Side-chain replacements in a minibinder against cell wall mannoprotein 1

The target is cell wall mannoprotein 1 from Eurotiales.

Target sequence: MLPNTVTALVLSFSLVAAGPIVKRSVLTDLTTIGNDLTTLQKDITGWDGSVLSAIPLLGDVTNVENAIKTAINDTDASAPFGASDSTSVTNEVLTLEPQITTTLNDLVQKEPQVAAIGYTSQVQSSLTTLKNLTDQLTSALESKATSSDASTIANATTSIDAAFSSAIAAF

Starting binder sequence: DDDLLKFIKQFAQRLEILLKEGKLSPKQKKDAFGILPKAFELYQKGDDGPEEVKELFSKFFKVLNQ

This is the structural model for those sequences.
């Protein structure tokens, strides 16, 4: 009985850990986006205008893109959020909104340096991709959130889209 | 480690020239922007074997000389 009890406990731990991961996966994904945005913003503001120091920025953009794609996939796979989870997700979106708009504004301030090294079209393409991924993510979150939280997310999305459109136009 | 950074710098300088001159196709731009961040990531980690570094450099040469 003891060997079967230990084996059952190990299997039970594995099954329990797998069960709650979907909800925490979405919140973890949103936090990862925020951390990747912080890194991108830091590298934008510290960029000296050279091609070599721009290479980490390209990596940072790829990381943000991949984090958004992961969040979309995990949100699509998630059951609809309960009220508490919907609130937690919505609060993370409201945290991301100023991070996104500030990062985009900081990037626009670097447009002359981007143009000087010939990266303008690559930045514009990356911004267009990021806007499309962000719109896909907020749409997926709205479909899982409560009715009132979906309205809050939609309002944040309007602000985010305006910032993306302005940044794309600058390049 | 010093060799990888020197190589990344060389390809960044070459890429800068070609970008400003408009000499890269859309595919070459996409490939270059995919390879260089990965090479820099490998440099920052410092834990990849010589064969992975050689493969990245081969891809750089193919992109820039096509």
């Amino acid at each position: 009985m003891l060997p079967n009890t230990v084996t059952a406990l190990v299997l039970s731990f594995s099954l329990v850990a797998a069960g709650p991961i979907v909800k925490r996966s979405v919140l973890t994904d949103l936090t990862t986006i925020g951390n990747d945005l912080t890194t991108l913003q830091k590298d934008i503001t510290g960029w000296d205008g050279s091609v070599l120091s721009a290479i980490p920025l390209l990596g940072d953009v790829t990381n943000v893109e991949n984090a958004i794609k992961t969040a979309i996939n995990d949100t699509d796979a998630s059951a609809p959020f309960g009220a508490s989870d919907s609130t937690s997700v919505t609060n993370e979106v409201l945290t991301l909104e100023p991070q996104i708009t500030t990062t985009l504004n900081d990037l626009v301030q670097k447009e002359p340096q981007v143009a000087a090294i010939g990266y303008t079209s690559q930045v514009q393409s990356s911004l267009t991709t990021l806007k499309n991924l962000t719109d896909q993510l907020t749409s997926a979150l709205e479909s899982k959130a409560t009715s009132s939280d979906a309205s809050t997310i939609a309002n944040a999305t309007t602000s985010i889209d305006a910032a993306f459109s302005s940044a794309i136009a600058a390049f | 480690d010093d060799d990888l950074l020197k190589f990344i710098k060389q390809f960044a300088q070459r890429l800068e020239i070609l970008l400003k001159e408009g000499k890269l196709s859309p595919k070459q731009k996409k490939d270059a922007f995919g390879i260089l961040p990965k090479a820099f990531e490998l440099y920052q980690k410092g834990d990849d074997g010589p064969e992975e570094v050689k493969e990245l450099f081969s891809k750089f040469f193919k992109v820039l000389n096509q």

All structures and binding effects described here are computed rather than measured.

1. The first mutant is K9R+L15D. In the starting binder, which serves as the current lead, both positions lie on helix 1: K9 rests against target L52, while L15 makes no steady contact with the target. Placed in this design, the pair unfavorably shifts predicted binding. The mutant has no reliable bound pose. A charged aspartate may be a poor substitute for a leucine that could help hold the helices together, but the two effects cannot be separated.

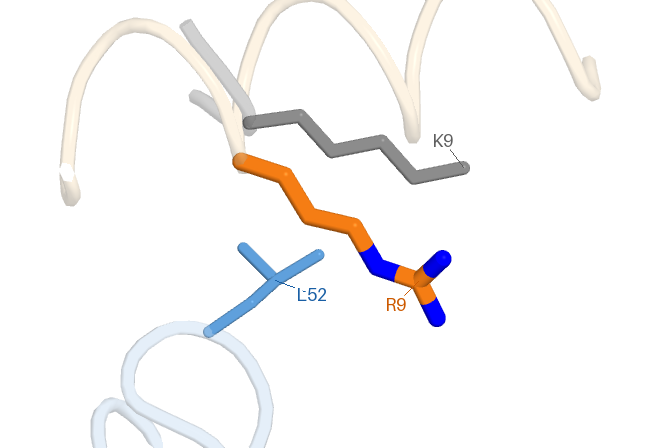
The K9R replacement beside target L52, with the old side chain in gray, the new one in orange and target residues in blue. The close-ups each come from a single predicted structure, whose polar contacts are dashed; the description keeps to bonds found in a majority of the models.

2. K29I+P37D alters helix 2, where binder K29 touches target Q122 and binder P37 touches target L58. With both in place, the binder is predicted to outperform the current lead, and the pair is carried forward. I29 now lies against target G118, and D37 keeps the L58 contact. Binder A12 and F33 also gain contact with target V51, and binder L19 with target I117. Removing a proline may regularize the helix, and isoleucine may fit snugly against glycine, though neither replacement can be credited alone.

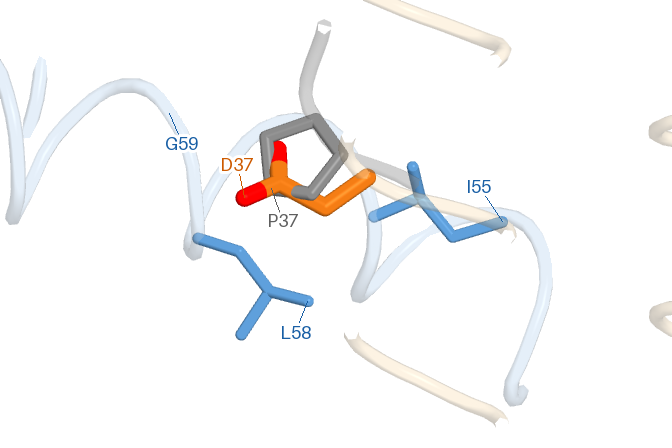
P37D with target I55, L58 and G59.

3. In E16Q+F40Y, the residues replaced are binder E16, which lies against target V51, and binder F40, which covers target I55 and P56. If these replacements are engineered into the current lead, the target is expected to find it a far looser partner. No dependable pose emerges. Glutamine removes a charge and tyrosine brings a hydroxyl to a nonpolar surface, so either modest change could be responsible.

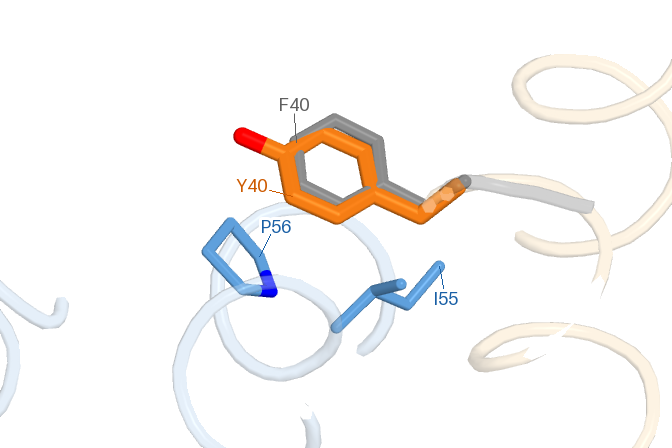
F40Y near target I55 and P56, with the mutant laid onto the earlier design's pose.

4. L19M+F40W changes a nonpolar contact on each of the first two helices: binder L19 meets target I117, and binder F40 meets target I55 and P56. Introduced into the current lead, the pair produces a predicted loss in binding. The mutant cannot be placed on the target with confidence. Both new side chains are still hydrophobic, which suggests that shape matters at one or both sites.

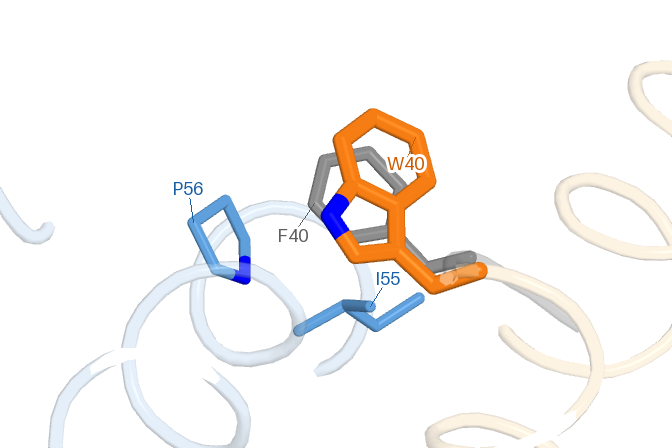
F40W beside target I55 and P56.

5. F40W is now made alone, enlarging the binder ring that sits on target I55 and P56. This mutant shows reduced binding in the prediction, again with an uncertain pose. Tryptophan is therefore enough to cause a loss without L19M, perhaps because its fused rings fit this patch less neatly than a phenyl ring does.

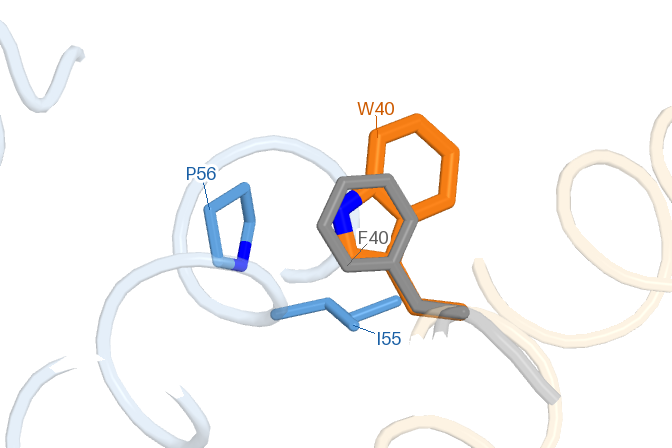
F40W near target I55 and P56, with the mutant superimposed on the earlier design's pose.

6. Binder F33, on helix 2, nestles among target V51, L58, I117 and Y119. As for F33V, the binder ends up with far worse predicted binding than the current lead, and no convincing pose is found. These target residues come from two separate stretches of the chain. Valine is probably too short to bridge them and would leave a gap in the middle of the interface.

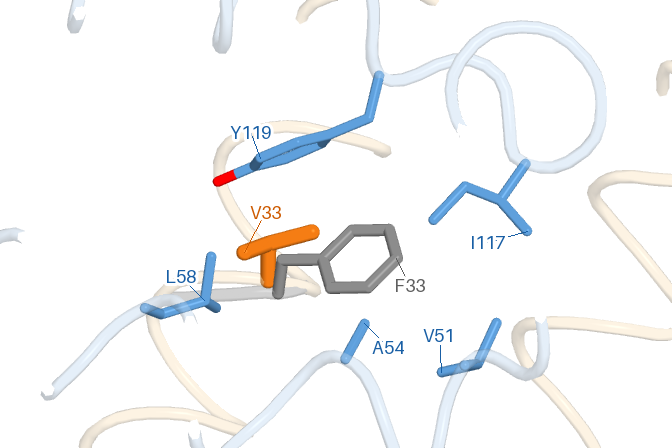
F33V among target V51, A54, L58, I117 and Y119, with the mutant laid onto the earlier design's pose.

7. E16K+I29V reverses the charge of the binder residue beside target V51 and trims the one beside target G118. Placed in the current lead, the pair shifts predicted binding very unfavorably. The binding mode becomes uncertain. Charge reversal is the more drastic chemical change, and this is another loss in which E16 is replaced, but the shorter valine may also contribute.

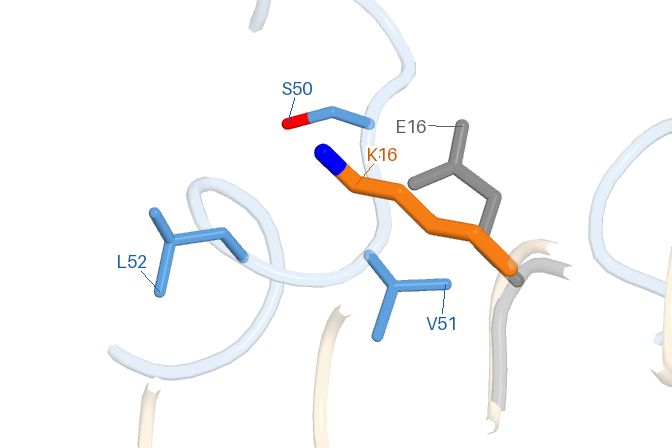
E16K near target S50, V51 and L52, with the mutant set on the earlier design's pose.

8. L19I exchanges the helix 1 leucine that touches target I117 for its isomer. With L19I in place, the binder is predicted to outperform the current lead by a wide margin, and the replacement is kept. I19 still touches I117, and binder E16 gains a hydrogen bond to the backbone of target V51. Moving the side-chain branch closer to the backbone may let helix 1 settle into a position that suits this bond. A replacement can thus reshape a contact about one helical turn away.

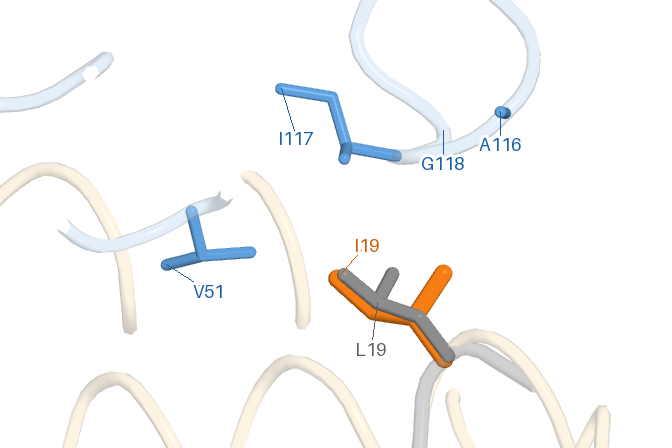
L19I with target V51, A116, I117 and G118.

9. L5Y+Q44K replaces binder L5 on helix 1 and Q44 on helix 2, neither of which touches the target consistently. With this pair engineered in, the target is expected to find the binder a tighter partner, and the mutant becomes the current lead. Y5 only grazes target L52, and K44 makes no steady contact. The contacts do little to explain the gain, which cannot be assigned to either replacement.

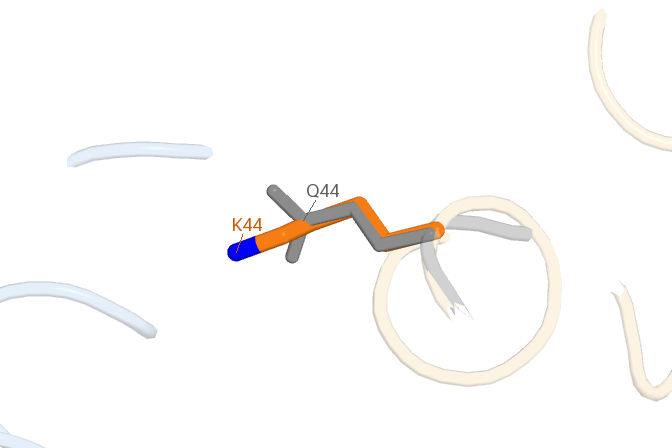
Q44K, with no target residue close enough to be drawn.

10. P26E+F40W combines two replacements on helix 2. Binder P26 has no steady partner on the target, whereas binder F40 lies on target I55 and P56. Introduced into the current lead, the pair produces a loss in computed binding. E26 forms a hydrogen bond to target S121, and W40 retains the I55 and P56 contacts. Given the earlier result with F40W alone, tryptophan is the likelier cause, and the added bond is evidently not enough to compensate.

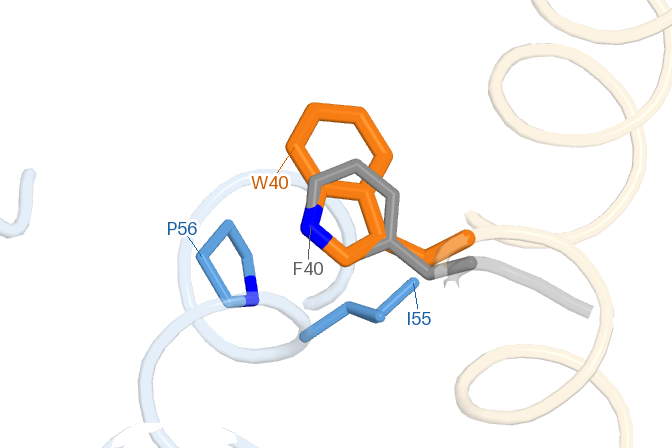
F40W against target I55 and P56 in the P26E+F40W mutant.

11. F40W+F57I pairs the larger ring over target I55 and P56 with a replacement on helix 3, where binder F57 has no steady target contact. The mutant shows reduced predicted binding relative to the current lead. W40 keeps the same partners and I57 gains none, while binder E16 loses a contact with target S50. Either replacement could have nudged helix 1, with F57I presumably acting through the binder's own packing.

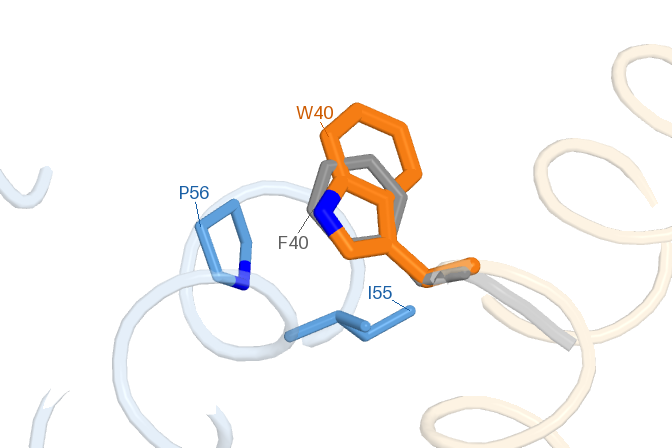
F40W against target I55 and P56 in the F40W+F57I mutant.

12. F33Y adds a hydroxyl to the binder ring held among target V51, L58, I117 and Y119. With this replacement, the binder ends up binding far worse than the current lead in the prediction, and its pose is unresolved. The hydroxyl may crowd the site or be buried without a hydrogen-bonding partner. Together with F33V, the result suggests a closely fitted pocket that needs a large, wholly nonpolar side chain.

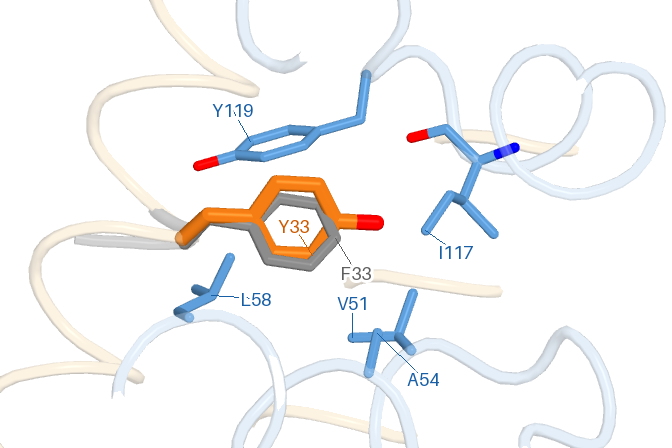
F33Y among target V51, A54, L58, I117 and Y119, with the mutant laid onto the earlier design's pose.

13. K9R+F40W replaces the binder lysine on target L52 and the binder phenylalanine on target I55 and P56. Placed in the current lead, the pair gives a large unfavorable shift in predicted binding. R9 only brushes L52, while W40 still reaches I55 and P56. The loss is larger than in the other F40W mutants, so weaker packing by arginine may add to the cost of tryptophan, although K9R is not tested alone.

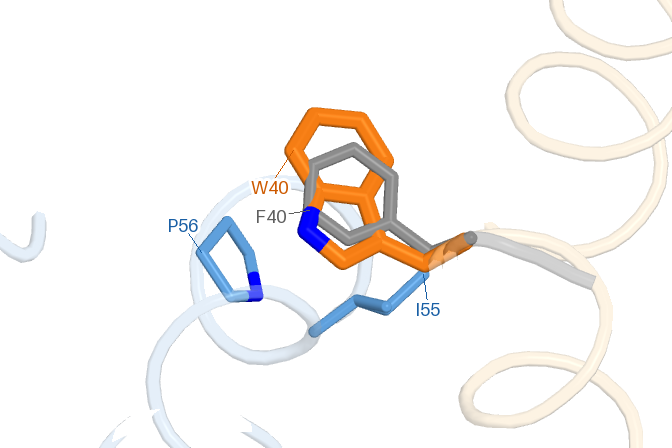
F40W against target I55 and P56 in the K9R+F40W mutant.

14. A12Q+E16S alters successive turns of helix 1. Binder A12 sits against target V51 and L52, and binder E16 touches target S50 and V51 and hydrogen-bonds to the V51 backbone. With both replacements in place, the binder is predicted to underperform the current lead badly. No trustworthy pose results. Glutamine may be too bulky for the space alanine occupies, and serine may be too short to make glutamate's bond.

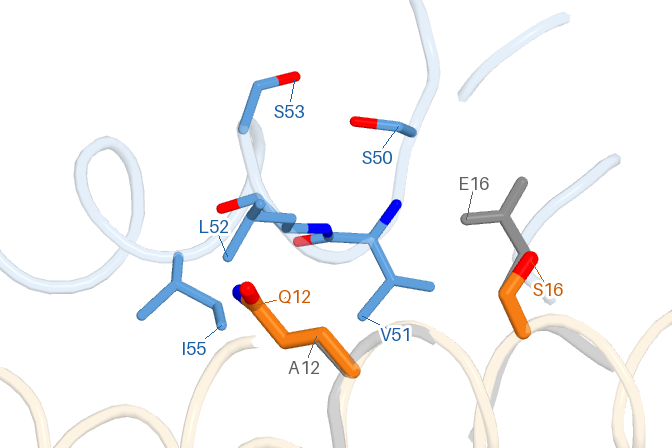
A12Q+E16S near target S50, V51, L52, S53 and I55, with the mutant set on the earlier design's pose.

15. F40M puts a flexible chain in place of the binder ring on target I55 and P56. If it is engineered into the current lead, the target is expected to find the binder a much looser partner. The pose shifts, and M40 touches I55 and L58 but not P56. Binder Y5, I8 and A12 gain contact with target I55, while binder K30, L36 and D37 lose target Q122, I55 and L58, respectively. The flat phenyl ring appears to hold helix 2 in position, and new helix 1 contacts do not make up for its absence.

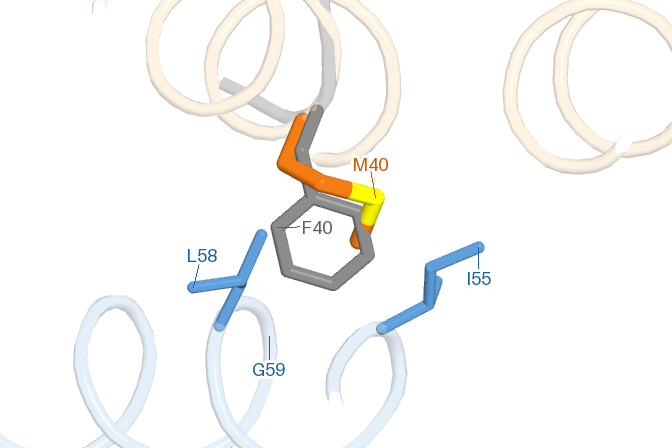
F40M with target I55, L58 and G59, with the old binder laid onto the new pose.

16. E16D shortens the acidic binder residue that touches target S50 and V51 and bonds to the V51 backbone. Introduced into the current lead, it produces a predicted loss in binding. D16 keeps those interactions and adds a hydrogen bond to the backbone of target L52, but the pose shifts. Binder Y5, I8 and A12 pick up target I55, while binder I29, K30 and D37 lose target G118, Q122 and L58, respectively. The shorter side chain probably draws helix 1 inward at the expense of helix 2, so reach seems to matter even when charge is preserved.

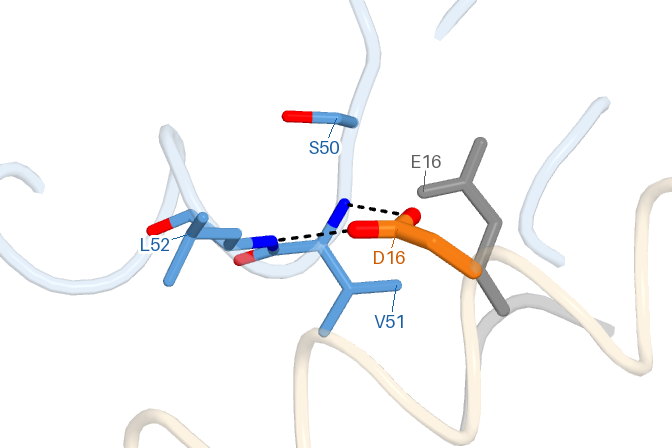
E16D with target S50, V51 and L52.

17. K9E+F40I reverses the charge of the binder residue on target L52 and removes the binder ring from target I55 and P56. This mutant shows greatly reduced predicted binding compared with the current lead, and its placement is uncertain. Glutamate offers less hydrocarbon to lay against leucine than lysine does, and branched isoleucine cannot reproduce a flat ring. Either could account for the loss.

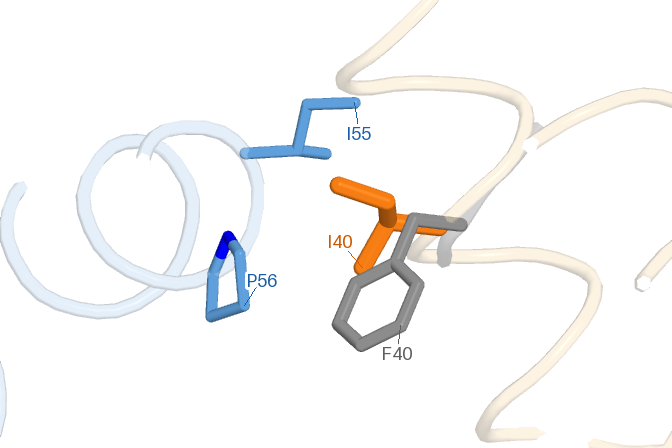
F40I near target I55 and P56, with the mutant laid onto the earlier design's pose.

18. K20R+F40H changes binder K20, which touched target I117 at the start but has no steady contact in the current lead, and binder F40, on target I55 and P56. With this pair, the binder ends up with far worse predicted binding and no reliable pose. Histidine's smaller, polar ring is the likelier cause, given the sensitivity of position 40, but a contribution from K20R cannot be excluded.

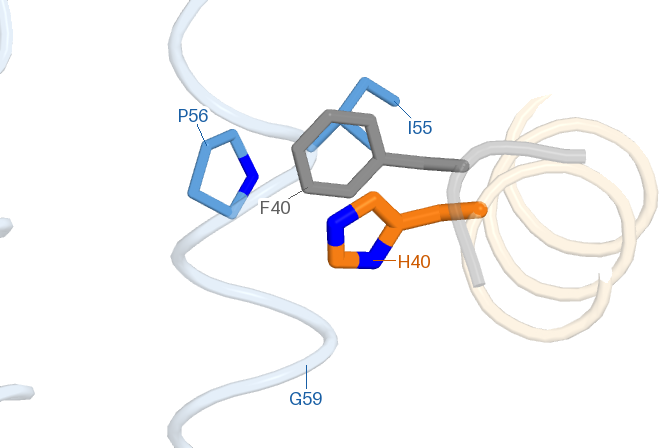
F40H beside target I55, P56 and G59.

The best design overall is mutant 9, which carries L5Y+L19I+K29I+P37D+Q44K. It is predicted to bind far better than the starting binder, and its interface is modelled with confidence.

Final binder sequence: DDDLYKFIKQFAQRLEILIKEGKLSPKQIKDAFGILDKAFELYKKGDDGPEEVKELFSKFFKVLNQ

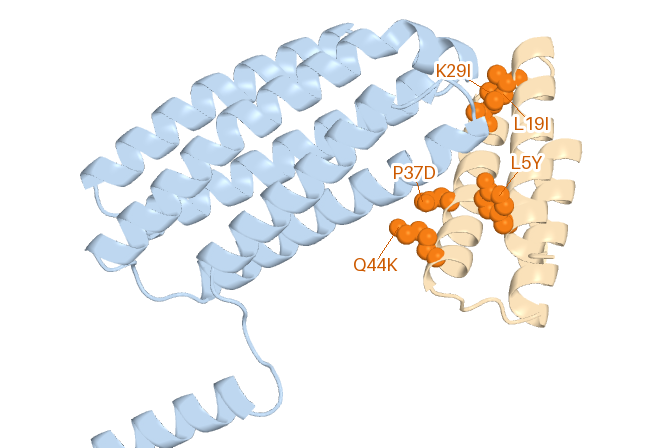
The whole final complex, with the target in pale blue, the binder in pale orange and the side chains that differ from the start as orange spheres.

Against this target, the predictions favor two helices fitted closely to a largely nonpolar surface formed by target V51, L52, I55, P56, L58, I117 and Y119. On binder helix 2, they favor phenylalanine both at position 33, among target V51, L58, I117 and Y119, and at position 40, over target I55 and P56. Binder L36 adds packing on target I55 and K30 on target Q122, while I29 and D37, favored as a pair, meet target G118 and L58.

On binder helix 1, the predictions favor isoleucine at position 19 against target I117, and glutamate at position 16, reaching the backbone of target V51. The small A12 and nonpolar L15 beside target V51, and K9 along target L52, appear worth keeping, although they were only replaced in combinations. Binder Y5 and K44 help as a pair for reasons the contacts leave unclear.

The predictions disfavor shrinking binder F33 or adding a hydroxyl to it, replacing binder F40 with tryptophan or methionine, and shortening binder E16. Tyrosine, isoleucine and histidine at position 40, and glutamine, lysine and serine at position 16, are also suspect, though each was tried only with a second replacement. Above all, the predictions favor preserving the fit of both helices over adding a hydrogen bond or contact that displaces one of them.